# Edits to a nanobody against a DUF4404 domain-containing protein

The target was a DUF4404 domain-containing protein from unclassified Deltaproteobacteria.

Target sequence: MKKKHLHKTIKELRAELEKTQPADDHVRDHIQRLLLEIDMLSGEAEDIPLHRYQQFLERLKESLQHFEASHLPLTLAVGRVIDALSNMGI

Starting nanobody, numbered sequentially along the chain: QVQLQESGGGLVQAGGSLRLSCAASGYTHSLVRIGWYRQAPGKEREFVAAIIFRNFTYYADSVKGRFTISRDNAKNTVYLQMNSLKPEDTAVYYCAAVDDSDEYPRYWGQGTQVTVSS

The predicted pose of the binder on its target:
Amino acid sequence: MKKKHLHKTIKELRAELEKTQPADDHVRDHIQRLLLEIDMLSGEAEDIPLHRYQQFLERLKESLQHFEASHLPLTLAVGRVIDALSNMGI
Amino acid sequence: QVQLQESGGGLVQAGGSLRLSCAASGYTHSLVRIGWYRQAPGKEREFVAAIIFRNFTYYADSVKGRFTISRDNAKNTVYLQMNSLKPEDTAVYYCAAVDDSDEYPRYWGQGTQVTVSS
């Protein structure tokens, strides 16, 4: 149940990342990095190591302040993934 | 309609501390994000700190380690504890919130002045 919810929030984050027009090169770089991280964490990999989720969480936390000023829908989508990871104990 | 009321601003010496409060009322949906922005004269409004969803906090780099955001859910109030204040922290501080309705509208308070003298 919690793992299924995490995958749903990641899918929603991917959709927001793909449709977002970045305000500058820094935002674009953060979007590109998160898309890569999501590809590495695809729902088909059932035994993803804990440290991969921890690295992803740190990347998400780093990106929030860069999205905040001009990308509210993306900020909320990132926040949902962070909340889902927290509910899994990560 | 959502109303946000800031308080706690004032004049303080560099190195000092202030605690800002933001009381929220008039909402019919949960506030999924609430936080602080600031605007110095002649500059654009900038992000300071926020709480998103239950209790995840995040900060602008310029205030990390000096400012702490917290929430009292029983009083629907968010606080910004500002320590080690610098003259460059001088600004009008605005509370802002996003509720859990369609399109996630953002609401702003009126602002409270913080002045840090050297």
């Amino acid at each position: 149940m919690k793992k299924k919810h995490l995958h749903k929030t990641i899918k929603e984050l991917r959709a927001e990342l793909e449709k977002t027009q970045p305000a500058d090169d820094h935002v674009r770089d953060h979007i590109q990095r998160l898309l890569l991280e999501i590809d590495m964490l695809s729902g088909e990999a059932e035994d993803i190591p804990l440290h991969r989720y921890q690295q992803f969480l740190e990347r998400l936390k780093e990106s929030l302040q860069h999205f905040e000023a001009s990308h509210l829908p993306l900020t909320l989508a990132v926040g949902r993934v962070i909340d889902a990871l927290s509910n899994m104990g990560i | 309609q959502v109303q946000l009321q800031e308080s706690g601003g004032g004049l303080v010496q560099a190195g000092g501390s202030l605690r800002l409060s933001c009381a929220a009322s008039g909402y019919t949906h949960s506030l999924v994000r609430i936080g602080w922005y600031r605007q110095a004269p002649g500059k654009e409004r900038e992000f300071v700190a926020a709480i998103i969803f239950r209790n995840f906090t995040y900060y602008a780099d310029s205030v990390k380690g000096r400012f702490t955001i917290s929430r009292d859910n029983a009083k629907n109030t968010v606080y910004l504890q500002m320590n080690s204040l610098k003259p460059e922290d001088t600004a009008v501080y605005y509370c802002a919130a996003v509720d859990d309705s369609d399109e996630y509208p953002r609401y702003w308070g009126q602002g409270t002045q913080v002045t840090v003298s050297s």

All structures and binding outcomes described here were predicted by computation, and none was measured.

1. The first round combined R33Y in CDR1 with Y104D and P105T in CDR3. The binder's Arg33 had formed a salt bridge with target Glu68, its Tyr104 had packed against target Leu76 and hydrogen-bonded to Arg80, and its Pro105 had made no steady contact. The predicted outcome was a gain of affinity, and the variant became the running best. Tyr33 hydrogen-bonded to Glu68 and lay against it, while Asp104 and Thr105 only grazed target Leu72. Two unedited binder residues gained contacts: Glu103 met Leu76 and formed a salt bridge with Arg80, and Arg106 rested on Leu72. A repositioned CDR3 may have helped, although no single edit could be credited.

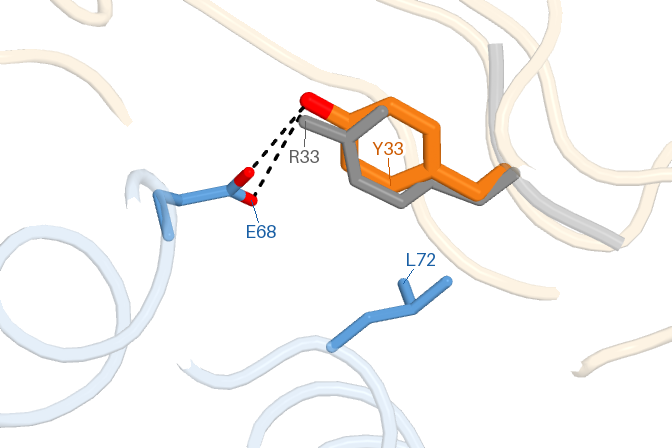
R33Y near target Glu68 and Leu72, with the old side chain in gray, the new one in orange and target residues in blue. Throughout, dashed lines are the polar contacts of just the one model drawn; the discussion ignores those that don't recur across predictions.

2. R106H replaced a CDR3 arginine that had packed against target Leu72 and held Glu68 through both a salt bridge and a backbone hydrogen bond. The model suggested that the edit left the binder less potent than the running best, and it was dropped. His106 kept only the Leu72 contact. Shorter and mostly uncharged, histidine probably could not supply the reach and charge that Glu68 called for.

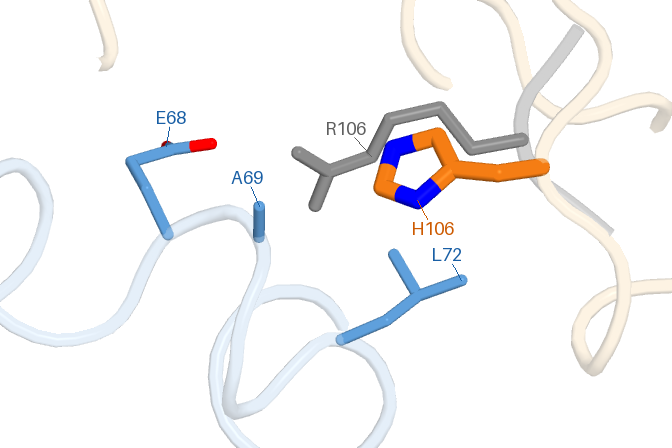
R106H near target Glu68, Ala69 and Leu72.

3. F53W, R54G and Y59R were made together in CDR2. The binder's Phe53 had covered target Leu76, Gly79, Arg80 and Asp83. Its Arg54 had formed a salt bridge with Asp83 and a hydrogen bond with target Asn87, and its Tyr59 had brushed target Gln65. The variant's predicted affinity came out behind the running best, which was retained. Trp53 kept most of the packing and hydrogen-bonded to the Leu76 backbone, Arg59 still only brushed Gln65, and Gly54 made no lasting contact. Losing the arginine's polar links was a plausible cause, though it was not isolated here.

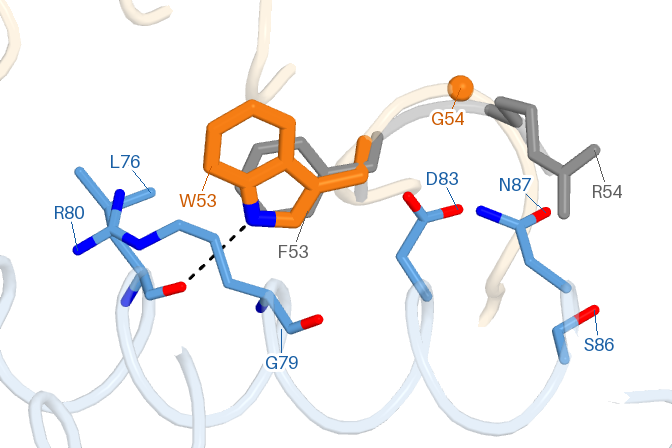
F53W and R54G near target Leu76, Gly79, Arg80, Asp83 and Asn87.

4. This round introduced V32T in CDR1, A50Q in CDR2 and E103D in CDR3. The binder's Val32 and Ala50 had lightly touched target Leu76 and Glu68, respectively, while its Glu103 had lain against Leu76 and paired with target Arg80. The predicted outcome was a large loss of affinity, and the edits were discarded. No reliable binding pose emerged, so new contacts could not be assigned. The shorter aspartate may have fallen short of Arg80, or the larger glutamine may have crowded the binder residues around Glu68.

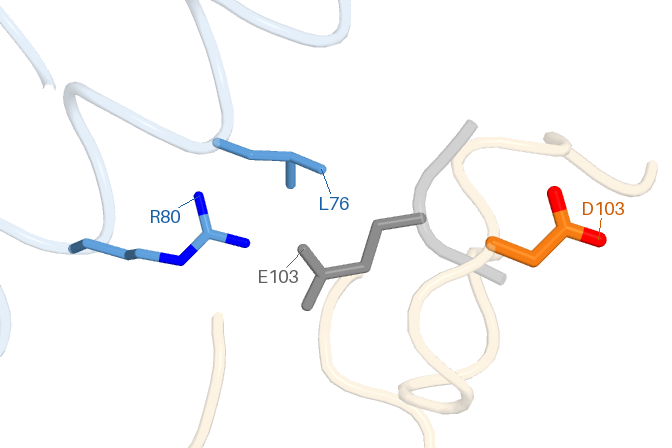
E103D near target Leu76 and Arg80, with the variant laid onto the earlier design's pose.

5. V32I added a methyl group to the CDR1 valine that had just reached target Leu76. In the prediction, the binder remained about as potent as the running best, and Val32 was kept. Ile32 packed more fully against Leu76, a chemically suitable hydrophobic pairing, but the extra contact was apparently too minor to matter.

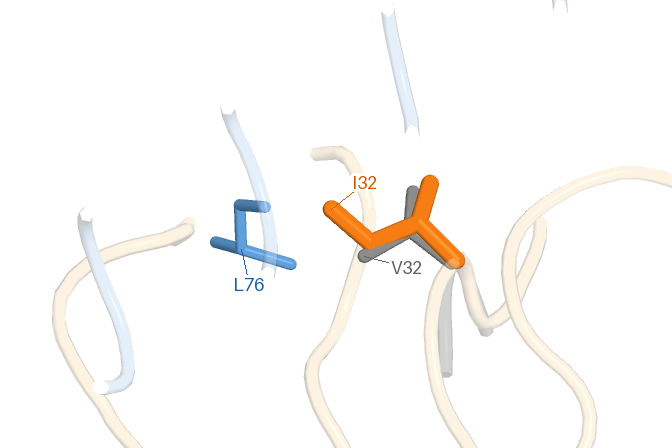
V32I near target Leu76.

6. F53E and Y59N in CDR2 were combined with R106N in CDR3. The binder's Phe53 had covered the target patch from Leu76 to Asp83, its Tyr59 had skimmed target Gln65, and its Arg106 had engaged target Glu68 and Leu72. The computed affinity fell far behind the running best, which stood. The complex could not be modelled with confidence. Glutamate would have put a negative charge close to Asp83, and asparagine could not have reproduced the Arg106 salt bridge, so either edit might have contributed.

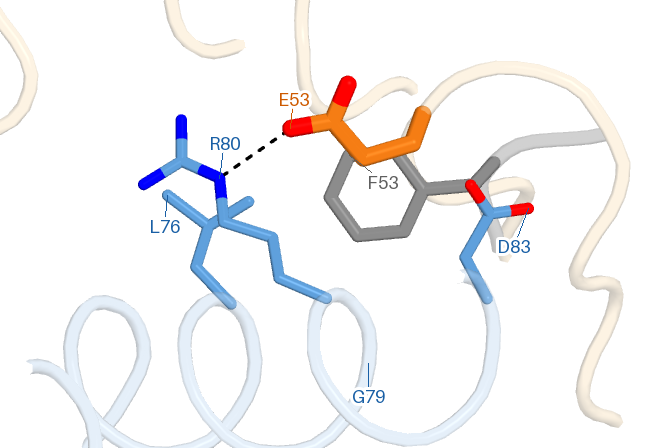
F53E near target Leu76, Gly79, Arg80 and Asp83.

7. V32M and Y33N in CDR1 were tested with R106Y in CDR3. The binder's Val32 had made marginal contact with target Leu76. Its Tyr33 and Arg106 had both bonded to target Glu68, with Arg106 also resting on Leu72. A large loss of affinity was predicted, and none of the edits was kept. The variant had no dependable pose. Replacing two partners of Glu68 at once may have undermined that site, although an effect of the methionine could not be excluded.

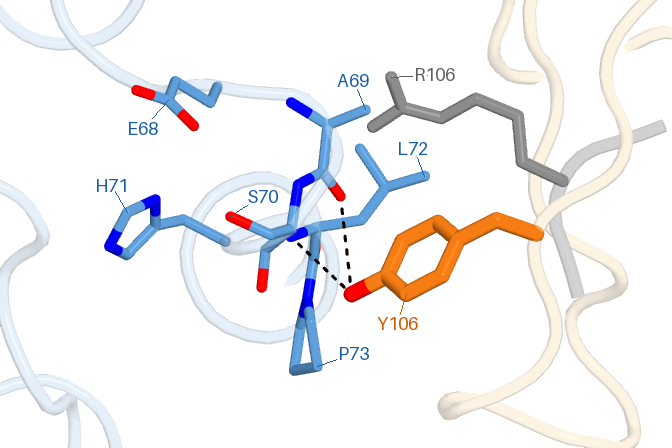
R106Y near target Glu68, Ala69, Ser70, His71, Leu72 and Pro73.

8. This round paired H29S and Y33R in CDR1 with T105E in CDR3. The binder's His29 had made no steady contact, its Tyr33 had packed against and hydrogen-bonded to target Glu68, and its Thr105 had grazed target Leu72. The edits were predicted to render the binder much less potent than the running best and were rejected. Arg33 regained its original salt bridge with Glu68, but the binder's Arg106 lost its own, and neither Ser29 nor Glu105 held on to the target. The two arginines may have competed for one carboxylate, or Glu105 may have diverted its neighbour.

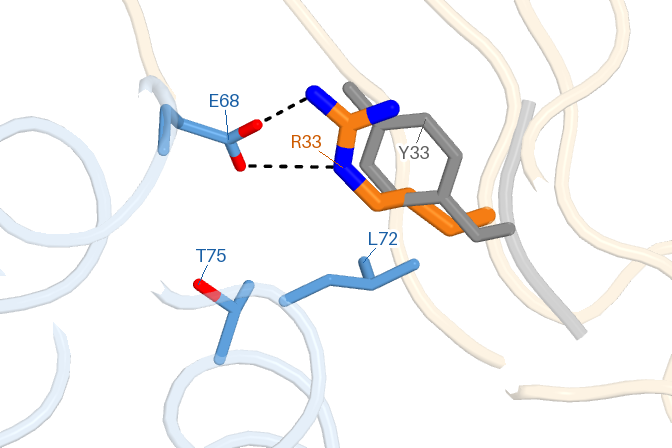
Y33R near target Glu68, Leu72 and Thr75.

9. F56Y added a hydroxyl to a CDR2 ring that had packed against target Lys61, Leu64 and Ile82. The variant's modelled affinity came out ahead, and it became the running best. Tyr56 touched the same residues and showed no new hydrogen bond, so the contacts did not explain the gain. The hydroxyl may simply have suited a site where hydrophobic side chains bordered a lysine.

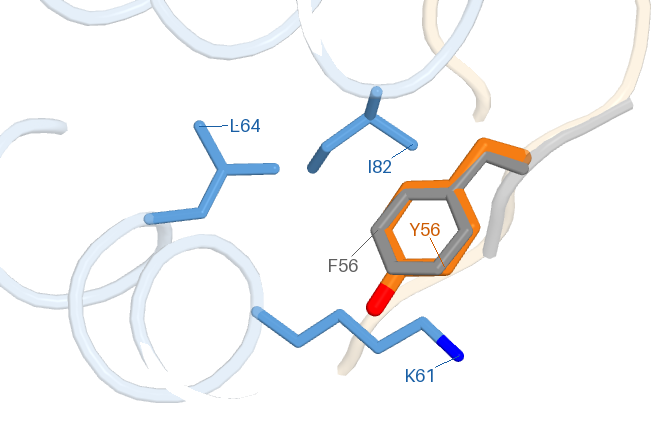
F56Y near target Lys61, Leu64 and Ile82.

10. I52Y replaced a CDR2 isoleucine that had nestled against target Thr75, Leu76 and Gly79. The predicted outcome was a large loss of affinity, and Ile52 was retained. No credible pose was obtained. The isoleucine had sat close to the target helix, where a long, rigid tyrosine probably lacked room.

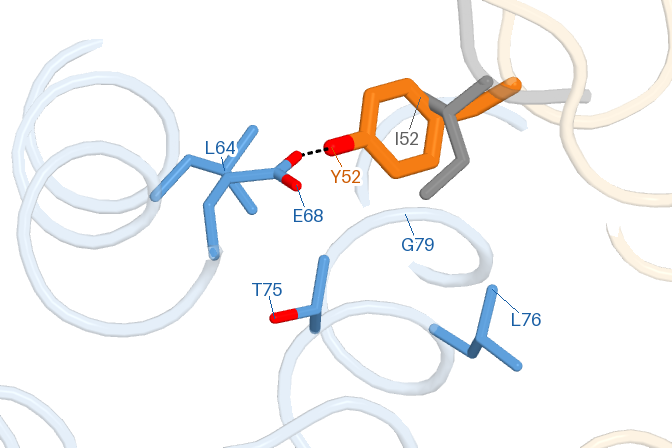
I52Y near target Leu64, Glu68, Thr75, Leu76 and Gly79.

11. Y33L in CDR1 accompanied F53P and Y56F in CDR2. The binder's Tyr33 had engaged target Glu68, its Phe53 had spanned target Leu76 to Asp83, and its Tyr56 had lain on target Lys61, Leu64 and Ile82. The model indicated a far less potent binder than the running best, and the variant was set aside. Leu33 contacted Leu76 instead of Glu68, Pro53 scarcely reached Asp83, and Phe56 kept the tyrosine's contacts. The binder's framework Tyr37 also lost its packing on Glu68 and its hydrogen bond to the target Ala69 backbone, and Ile52 lost target Thr75. The penalty was probably spread across several sites.

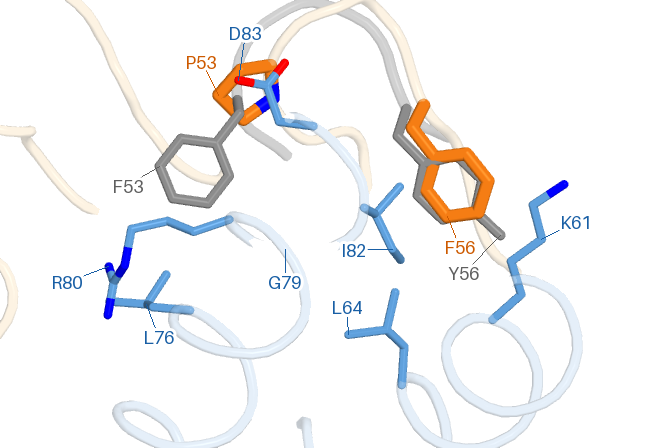
Y56F and F53P near target Lys61, Leu64, Leu76, Gly79, Arg80, Ile82 and Asp83.

12. F53L placed an aliphatic side chain where the CDR2 ring had covered target Leu76, Gly79, Arg80 and Asp83. Set against the running best, the variant's predicted affinity came out far behind, and the edit was not adopted. Leu53 lost Leu76 but retained the other contacts, a modest change that did not account for so large a drop. Hydrophobic character alone appeared insufficient at this position.

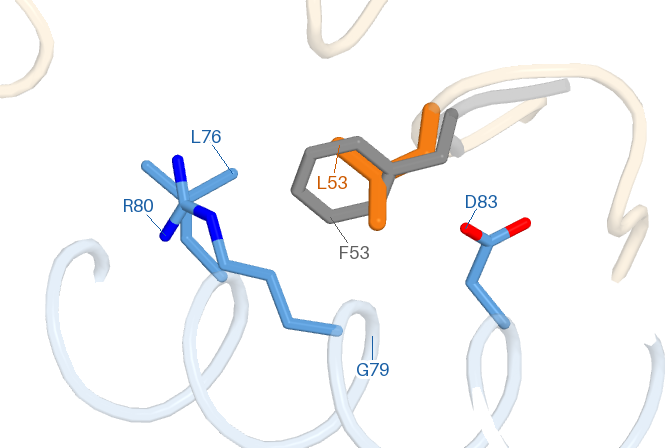
F53L near target Leu76, Gly79, Arg80 and Asp83.

13. R54L removed the CDR2 arginine that had paired with target Asp83 and hydrogen-bonded to Asn87. A loss of affinity was predicted, and Arg54 stayed. Leu54 found no stable contact, presumably because it offered neither charge nor a side-chain hydrogen-bond donor to this polar stretch of helix. This single edit supported the idea that R54G had contributed to the loss in round 3.

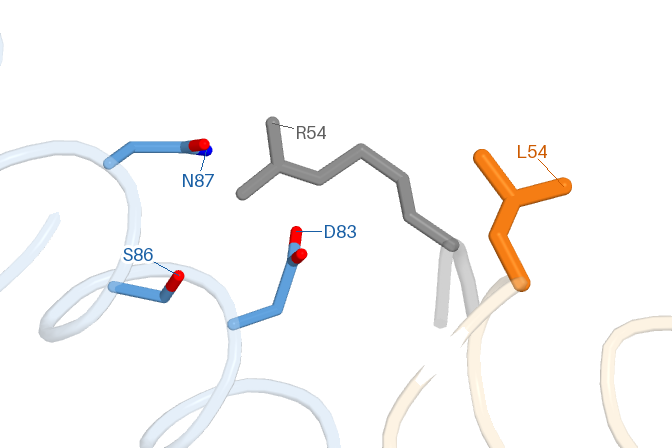
R54L near target Asp83, Ser86 and Asn87.

14. Y33K exchanged the CDR1 tyrosine that had packed against and hydrogen-bonded to target Glu68. The binder was predicted to be about as potent as the running best, so Tyr33 was kept. Lys33 formed a salt bridge with Glu68 and lay along target Thr75 and Leu76, while the binder's Tyr37 lost its packing on Glu68 and its contacts with target Ala69. These changes may have cancelled. Positive charge at position 33 therefore seemed unlikely to be the sole explanation for round 8.

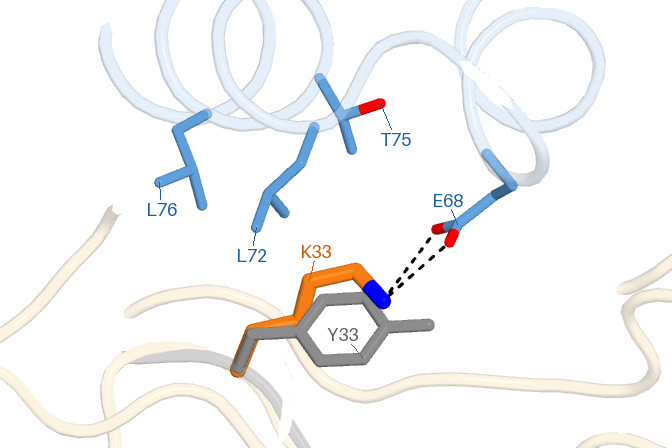
Y33K near target Glu68, Leu72, Thr75 and Leu76.

15. F53P and Y56F in CDR2 were combined with D100E in CDR3. The binder's Phe53 had covered target Leu76 to Asp83, its Tyr56 had met target Lys61, Leu64 and Ile82, and its Asp100 had had no consistent partner. The computed affinity came out far behind, leaving the running best unchanged. Pro53 again only grazed Asp83, Phe56 preserved the packing, and Glu100 stayed clear. The binder's Arg54 gained packing on Asp83, but Ile52 lost target Thr75 and Leu76, and Tyr37 lost packing on target Glu68. As in round 11, proline may have distorted CDR2, adding to the cost of reversing F56Y.

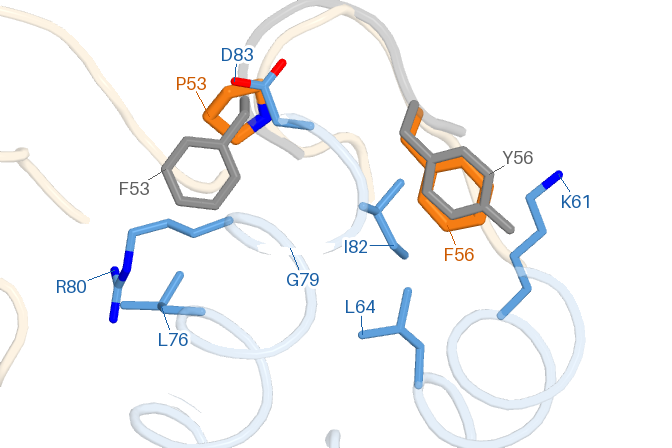
Y56F and F53P near target Lys61, Leu64, Leu76, Gly79, Arg80, Ile82 and Asp83.

16. R54L, Y56W and Y59M were introduced together in CDR2. The binder's Arg54 had bonded to target Asp83 and Asn87, its Tyr56 had rested on target Lys61, Leu64 and Ile82, and its Tyr59 had brushed target Gln65. The predicted outcome was a large loss of affinity, and the edits were dropped. The variant could not be placed reliably on the target. Because R54L alone had cost less, the bulkier Trp56 or the change at position 59 probably added to the damage.

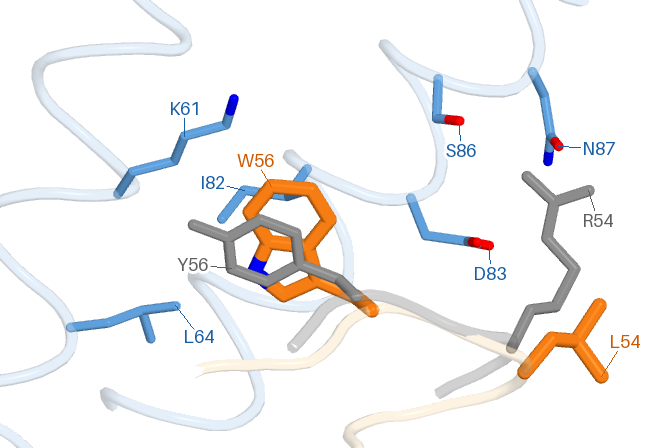
Y56W and R54L near target Lys61, Leu64, Ile82, Asp83, Ser86 and Asn87.

17. F53V put a small, β-branched side chain in place of the CDR2 ring that had covered target Leu76, Gly79, Arg80 and Asp83. The edit was predicted to make the binder more potent, and the variant became the running best. Val53 contacted Gly79, Arg80 and Asp83, while the binder's Val32 gained packing on Leu76 and its Arg54 on Asp83. The binder's Tyr37 lost its hydrogen bond to the target Ala69 backbone, and its Tyr58 and Asp61 each lost a contact with target Gln65. Leucine had touched the same residues as valine with the opposite result, so the contacts at position 53 did not explain the difference. Valine's compact shape may have let the loop settle more closely against the helix.

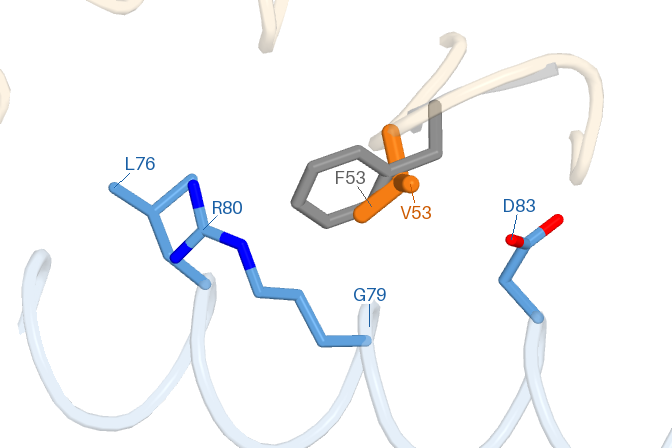
F53V near target Leu76, Gly79, Arg80 and Asp83.

The best design overall carried R33Y, F53V, F56Y, Y104D and P105T. Its interface was modelled with confidence, and it was predicted to bind far better than the starting nanobody.

Final sequence: QVQLQESGGGLVQAGGSLRLSCAASGYTHSLVYIGWYRQAPGKEREFVAAIIVRNYTYYADSVKGRFTISRDNAKNTVYLQMNSLKPEDTAVYYCAAVDDSDEDTRYWGQGTQVTVSS

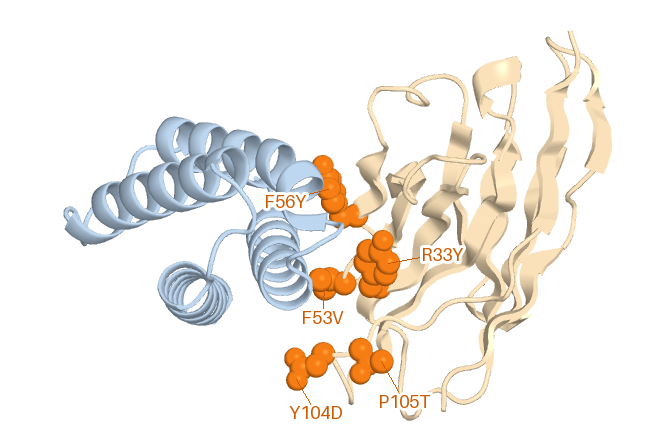
The whole final complex, with the target in pale blue, the binder in pale orange and side chains that differ from the start as orange spheres.

The predictions favored a binder that met the charged residues of this largely helical surface with long, complementary side chains. Target Glu68 was the hub, taking hydrogen bonds from the binder's Tyr33, Tyr37 and Tyr58, a salt bridge from Arg106 and packing from Phe47. Lysine was an even substitute at binder position 33. Target Asp83 and Asn87 were best served by the binder's Arg54, and target Arg80 paired with its Glu103, although that glutamate was never tested alone.

Elsewhere, the predictions favored closely fitted hydrophobic groups: the binder's Ile52 on target Thr75, Leu76 and Gly79, valine at 53 over target Gly79, Arg80 and Asp83, and tyrosine at 56 on target Lys61, Leu64 and Ile82. The binder's Val98 covered target Leu72, and either valine or isoleucine at 32 served for Leu76. The predictions argued against giving up the arginine at binder position 54 or 106, placing tyrosine at 52 or leucine at 53, and, on the weaker evidence of combined edits, placing proline or glutamate at 53.